Reading the interface of a minibinder for Testis expressed 30

The target is Testis expressed 30, a protein from amniotes, and the sequence used here may represent just one of its domains. Its binding site consists of largely hydrophobic strands flanked by helices.

Target sequence: MSHTEVKLKIPFGNKLLDAVCLVPNKSLTYGVILTHGASGDMNLPHLTSLASHLASHGFFCLRFTCKGLNIVHRIKAYKSVLNYLKTSGEYKLAGVFLGELVGESGTENASSS

Starting minibinder, 78 residues: MTAKESLEELKKLTLELFKEKGAKYIRNLFFMDDGEIEGVYLEPPKPEEIEEAKKFLRALKEEVKDEENEIPFVFFVV

Predicted starting complex, target first:
């Protein structure tokens, strides 16, 4: 196994964000934080595939679910995730890249309303 | 590895994966480094996607600027 999977609940106001980390089995340098766009969750196939691919090449990867379209809400979620990683002290990262899935490649018809 | 070298590796790995999977579903990759949006595109980005990414990143940088984070960040969209 090139990495270890860790399931997390990240404090976010009076709620918890669901997250999964893929921790490489070697020295960490940079991390990547990934989330979904307008629909879906952290388990979208392209998100899981990307996270696994990056982790197998030495990137710390964190995927999280952030339901809702409110931009302020989403920004605060990213801030909470960043603060969690900074204050935990468990992972020594030189930096973090942020990503967000756009275009809903994993599902042709994500809207079901 | 430096931040720049890591970003290039990240771009390369992302493109390799999406090419391997027949990336008809992924239109845009956007990267932002120190306030600029830099992209690796499989298809031309839509103007509204670029504008939304800029708004989001600007607001995020403002929200976190006073925390003196040692962790630099770059935004990208896949």

Every structure and outcome below reflects a computed view of the interface, not a laboratory measurement.

At the start, the binder's first helix lies along target Y30, L50, H53, L54, F59 and F97. Its second helix meets target I71, I75, Y78 and K79, and its third strand touches target L98. Each step edits the best design so far, called the incumbent, and is compared with it. Edits always name binder residues and carry forward only when the variant ranks higher.

Step 1. After L10P+E67L, the binder is predicted to lose affinity relative to the incumbent. Binder L10 sits among target V32, L54, F59 and F97, whereas proline reaches only Y30 and F97, and the pose shifts. Binder L67 rests against target K86. Proline lacks the backbone NH that a helix needs, making it the likelier culprit, though the edits are not separated.

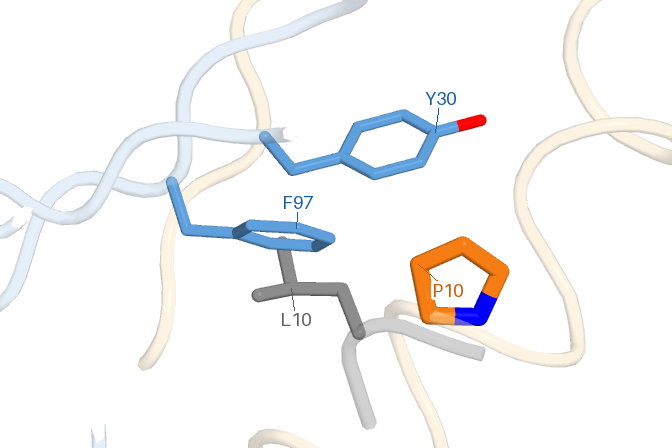
L10P beside target Y30 and F97, with the old binder laid onto the new pose, the old side chain gray, the new one orange and target residues blue. Only one of the repeated predictions is pictured each time, with dashes for its possible hydrogen bonds; the text goes by what most predictions agree on, which may be fewer bonds.

Step 2. Should N69D+F76V be adopted, the target is expected to be held equally tightly. Binder loop position 69 makes no lasting contact as either residue, and strand position 76 only grazes the target before and after. Neither side chain seems to bear much load in this pose.

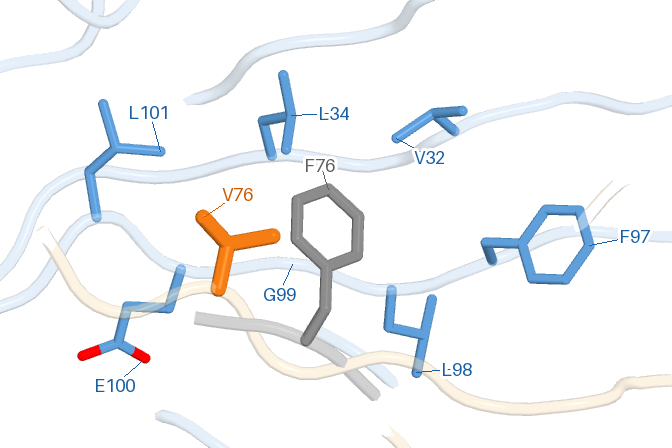
F76V with target V32, L34 and the strand from F97 to L101.

Step 3. Swapping in L13Q+E63D+V74D leaves a far weaker binder in the prediction. Binder L13 had nestled against target L54, H57 and F59, binder E63 had formed a salt bridge with target K79, and binder V74 had brushed target L98. The variant cannot be placed reliably, so its contacts are unknown. Making hydrophobic positions polar and shortening the acid could each contribute.

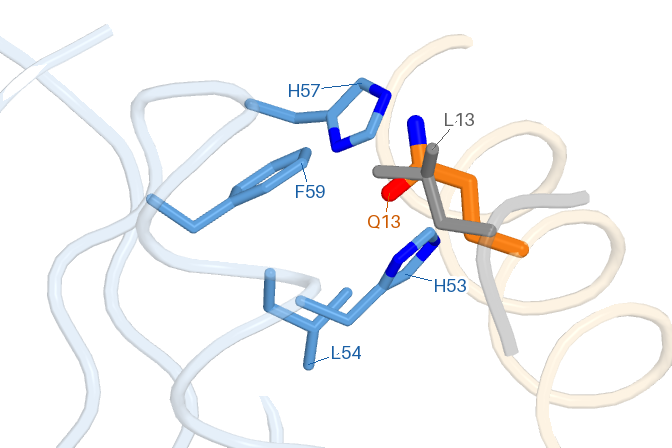
L13Q with target H53, L54, H57 and F59.

Step 4. After K55Q+E67Q+F73V, predicted affinity is about level with the incumbent's. Binder Q55 gives up a faint contact with target I71, Q67 hydrogen-bonds to target N83, and V73 settles against target L98. New contacts evidently need not add up to a better interface.

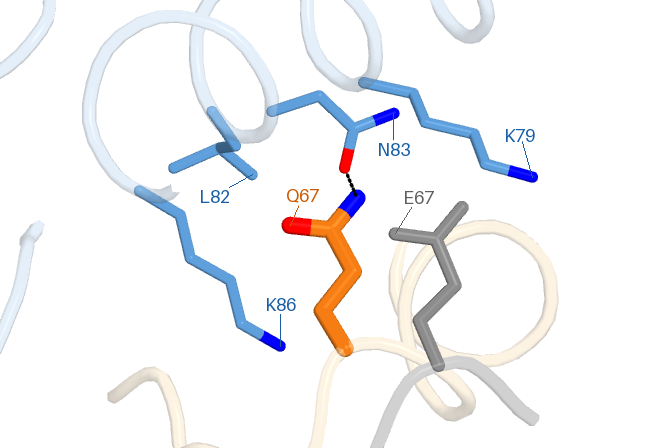
E67Q with target K79, L82, N83 and K86.

Step 5. With A3V+S6A+I26V, the modelled grip on the target is about as tight as before. Binder V3 keeps the backbone hydrogen bond to target Y30 and adds contact with target F97, while A6 touches the same rings as serine did. Position 26 loses only a marginal contact with target L101.

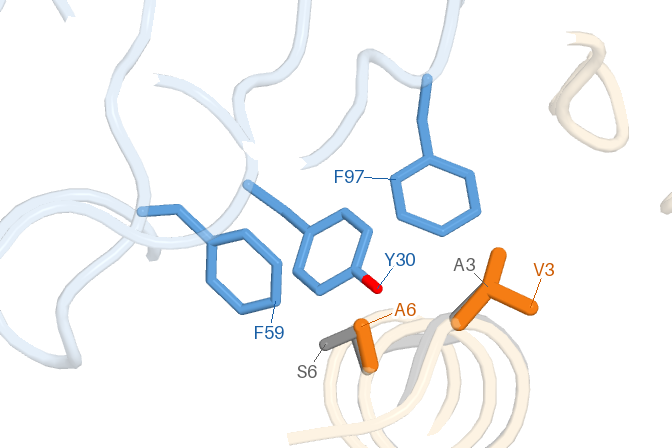
S6A and A3V with target Y30, F59 and F97.

Step 6. Swapping in S6A alone is predicted to leave an equally good binder. Alanine, like serine, fits against target Y30 and F97, which suggests that the hydroxyl is dispensable here.

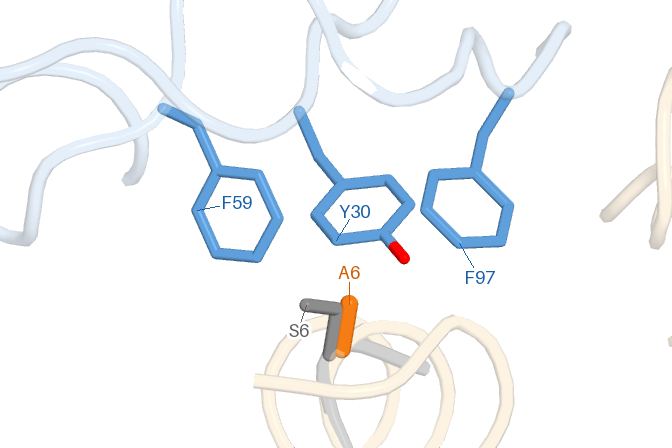
S6A with target Y30, F59 and F97.

Step 7. After Y25Q, computed affinity roughly matches the incumbent's. Binder Y25 leans from a loop onto target H46 and S105, and glutamine keeps neither contact. The ring appears to contribute little, and the starting design remains the incumbent.

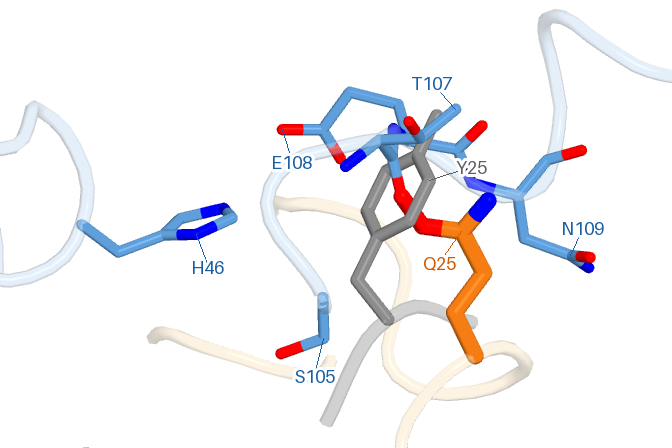
Y25Q with target H46, S105 and neighbouring residues.

Step 8. Should E70V be adopted, the target is predicted to be held far more tightly. Binder E70, in the third strand, only skims target A94, but valine lies against target L82 and L98. The pose shifts, and binder N69 and I71 form backbone hydrogen bonds with target V96, although the salt bridge from binder E63 to target K79 is lost.

Valine is branched at its beta carbon and favors strand geometry. It plausibly helps both by removing a charge beside hydrophobic residues and by letting the binder's strand pair with the target's. This variant becomes the incumbent.

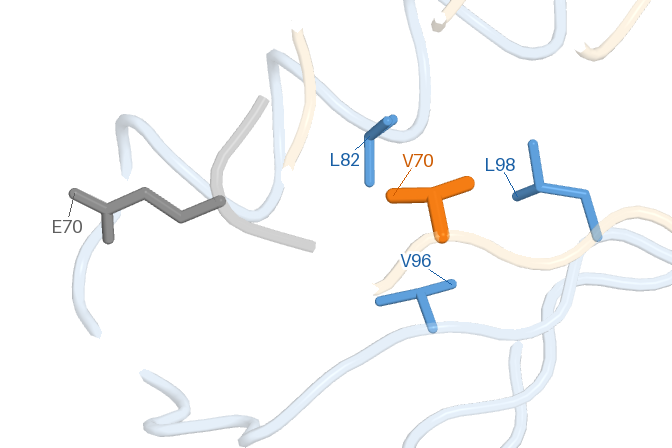
E70V with target L82, V96 and L98, the old binder laid onto the new pose.

Step 9. Swapping in L7F+F18D+F56S is expected to weaken the binder. Binder F7 still meets target F97, but D18 loses target H46, and S56 no longer lies against target Y78 and scarcely reaches E100. Replacing aromatic rings with small polar groups probably leaves less surface buried, although no single edit can be blamed.

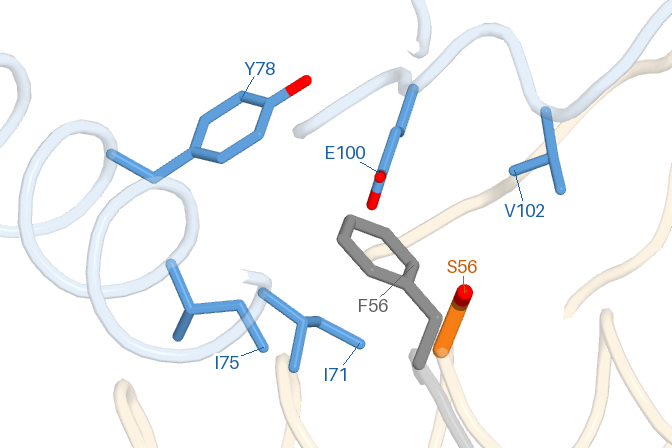
F56S with target I71, I75, Y78 and E100.

Step 10. After L10F+F75I+F76R, the binder shows a predicted gain in affinity. Binder F10 keeps target L54 and F97 and also reaches V32. Binder I75 retains backbone pairing with target E100 and V102 while giving up target L50, and R76 lies against target V102 as phenylalanine did. Fuller packing at position 10 is one possible reason, but the credit belongs to the set, and all three edits carry forward.

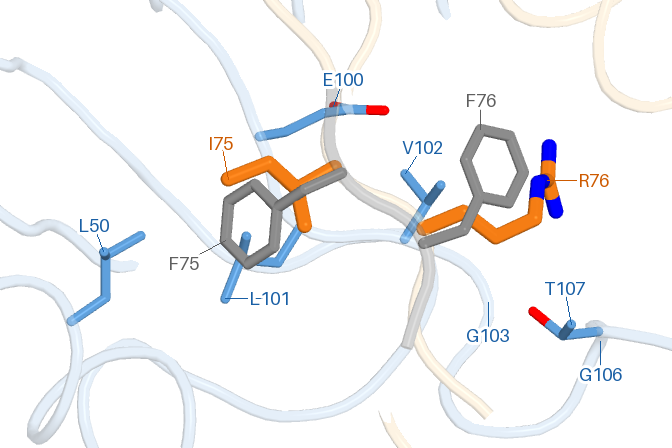
F75I and F76R with target L50, E100, L101 and V102.

Step 11. With V78G, the target is expected to be held about as tightly. The binder's terminal residue hardly reaches target E104 in either form, so removing its side chain appears to cost little.

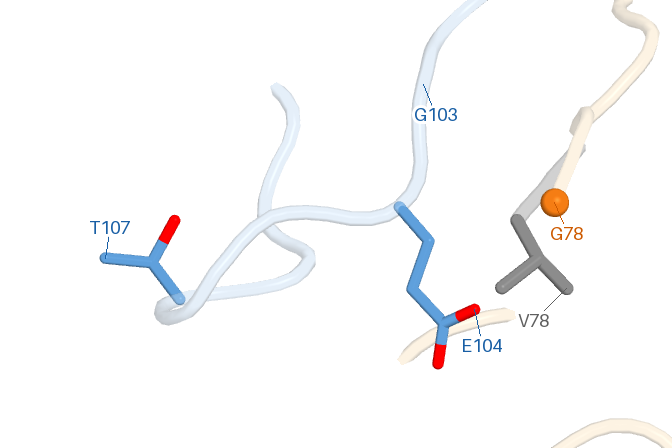
V78G with target G103, E104 and T107.

Step 12. Swapping in A3L+S6A makes a stronger binder in the prediction. Binder L3 restores a backbone hydrogen bond to target Y30 that lapsed in step 10, and A6 adds contact with target F97. Binder M1 also engages target Y30, and binder E16 hydrogen-bonds to target H53.

A more hydrophobic helix tip may suit these aromatic rings. S6A was neutral earlier, which hints at a role for leucine, but that comparison preceded the change in pose. Both edits join the incumbent.

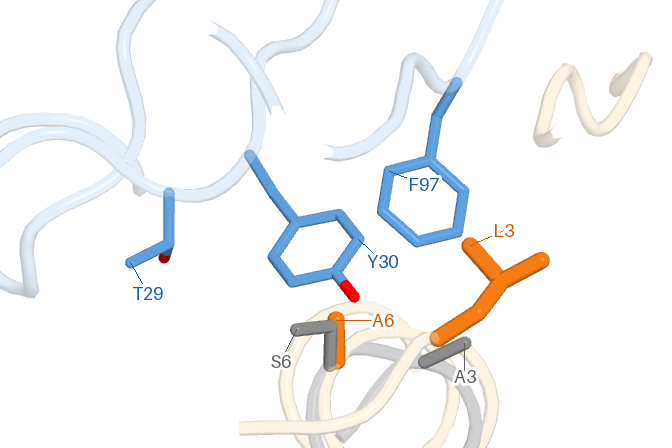
S6A and A3L with target T29, Y30 and F97.

Step 13. After E9D, predicted affinity falls below the incumbent's. Both acids touch target F59, yet farther away binder F56 loses target I75, and binder V64 and E67 no longer lie against target K79. Aspartate is shorter and less favorable in a helix, so it may alter how the binder seats. The local contact does not explain the loss.

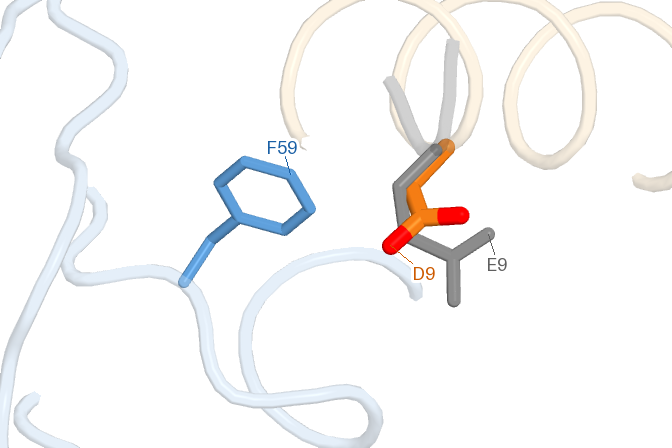
E9D with target F59.

Step 14. Should V78T be adopted, the modelled hold on the target stays about the same. A glancing contact with target H46 gives way to equally faint ones with E104 and E108. As with glycine, the binder's end seems tolerant.

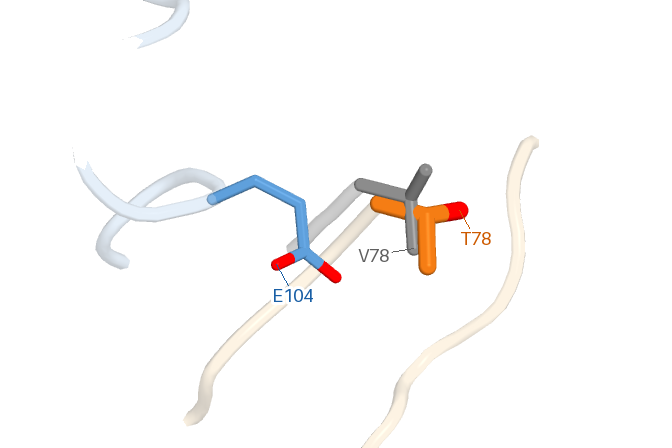
V78T with target E104.

Step 15. Swapping in E67Y+R76K is predicted to leave a weaker binder. Binder E67 forms salt bridges with target K79 and K86. Tyrosine still touches both and hydrogen-bonds to target N83, but cannot pair with their charges. Binder K76 keeps arginine's contact with target V102. The lost salt bridges are a tempting explanation, but this variant cannot distinguish between the edits.

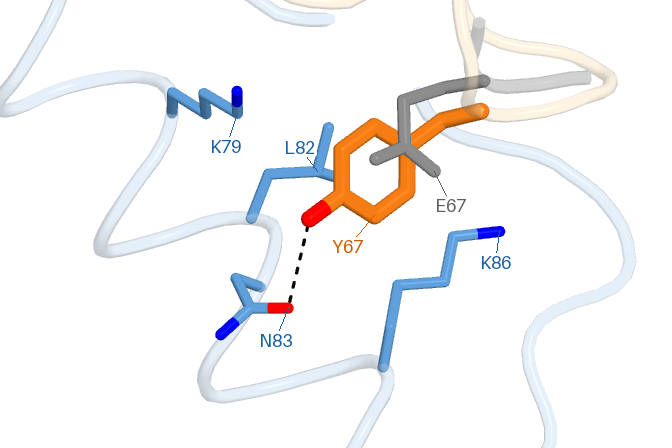
E67Y with target K79, L82, N83 and K86.

Step 16. After R76K alone, the binder shows a large loss in predicted affinity. Lysine retains the positive charge and the contact with target V102, while binder E63, V64 and E67 each lose an interaction with target K79. The local contacts do not reveal why arginine is preferred, and phenylalanine and valine were interchangeable here in the starting pose.

Since R76K does more harm alone than with E67Y, it could account for the loss in step 15. Tyrosine may even have softened that loss.

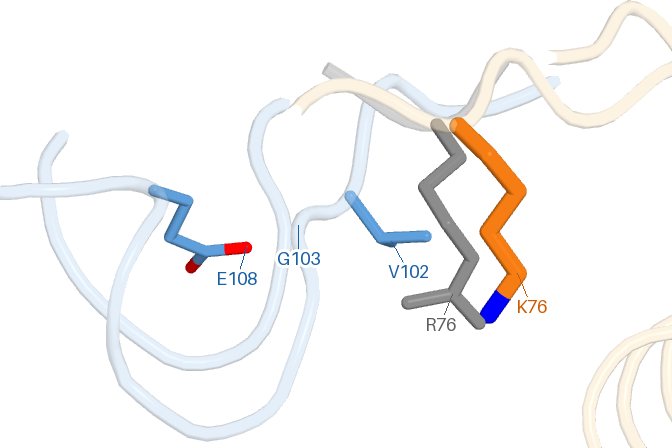
R76K with target V102, G103 and E108.

Step 17. With A6L+F56M+L60F, the target is expected to be held far more weakly. Binder L6 still meets target Y30 and F97, but binder M1 and L3 lose their backbone hydrogen bonds to Y30. Binder M56 loses target I71, I75 and Y78, while F60 keeps leucine's partners. Crowding at position 6 or 60 and the missing ring at 56 are all plausible causes.

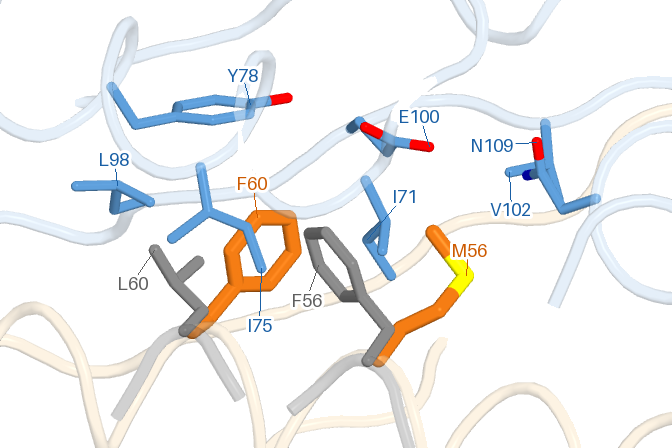
L60F and F56M with target I71, I75, Y78, L98 and E100.

Step 18. Swapping in K21S+V77Q yields a weaker binder in the prediction. Position 21 makes no lasting target contact either way. Binder V77 lies against target H46 and L101, whereas glutamine leaves H46, extends along target L101 to G103 and adds backbone pairing with target E104. The hydrogen bond from binder E16 to target H53 also disappears. A compact hydrophobic residue may suit position 77 better, though serine could also destabilize the first helix.

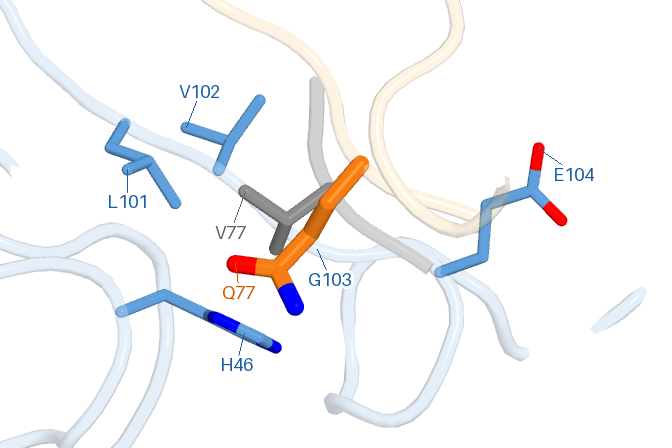
V77Q with target H46, L101, V102, G103 and E104.

The best design overall is the incumbent from step 12, carrying A3L+S6A+L10F+E70V+F75I+F76R. It is predicted to bind far better than the start, and its interface is modelled with confidence.

Final sequence: MTLKEALEEFKKLTLELFKEKGAKYIRNLFFMDDGEIEGVYLEPPKPEEIEEAKKFLRALKEEVKDEENVIPFVIRVV

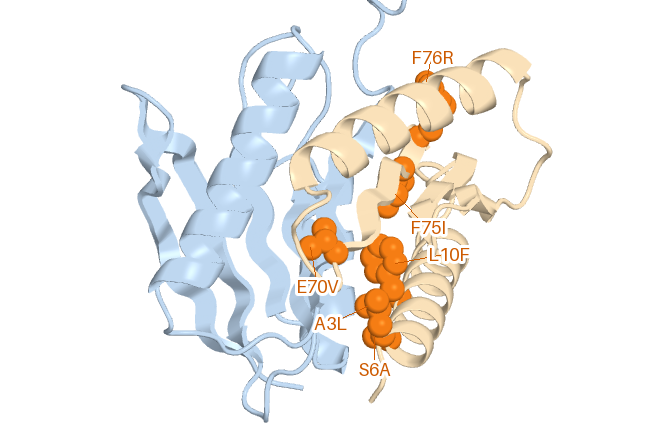
The whole final complex, with the target pale blue, the binder pale orange and side chains that differ from the start as orange spheres.

The predictions favor, above all, a binder whose residues 69 to 77 pair backbone to backbone with the target strand from V96 to V102. Valine in place of glutamate at binder position 70, beside target L98, is the clearest single gain. The favored strand has hydrophobic I71, F73, I75 and V77, with arginine strongly preferred to lysine at 76.

In the binder's first helix, the favored arrangement places leucine at 3 and a small residue at 6 against target Y30, while hydrophobic L7, F10, L13 and L17 cover the patch around target F97, L54 and L50. In the second helix, an aromatic ring at 56 and leucine at 60 cover target I75 and Y78, and binder E63 and E67 lie near target K79. Much of this rests on contacts and grouped edits, so these individual preferences are less certain.

The predictions argue against proline within the first helix, polar replacements on the hydrophobic faces, and possibly extra bulk at binder positions 6 and 60. Position 78 tolerates change, but preserving charge elsewhere is no guarantee of safety, as both E9D and R76K lower predicted affinity.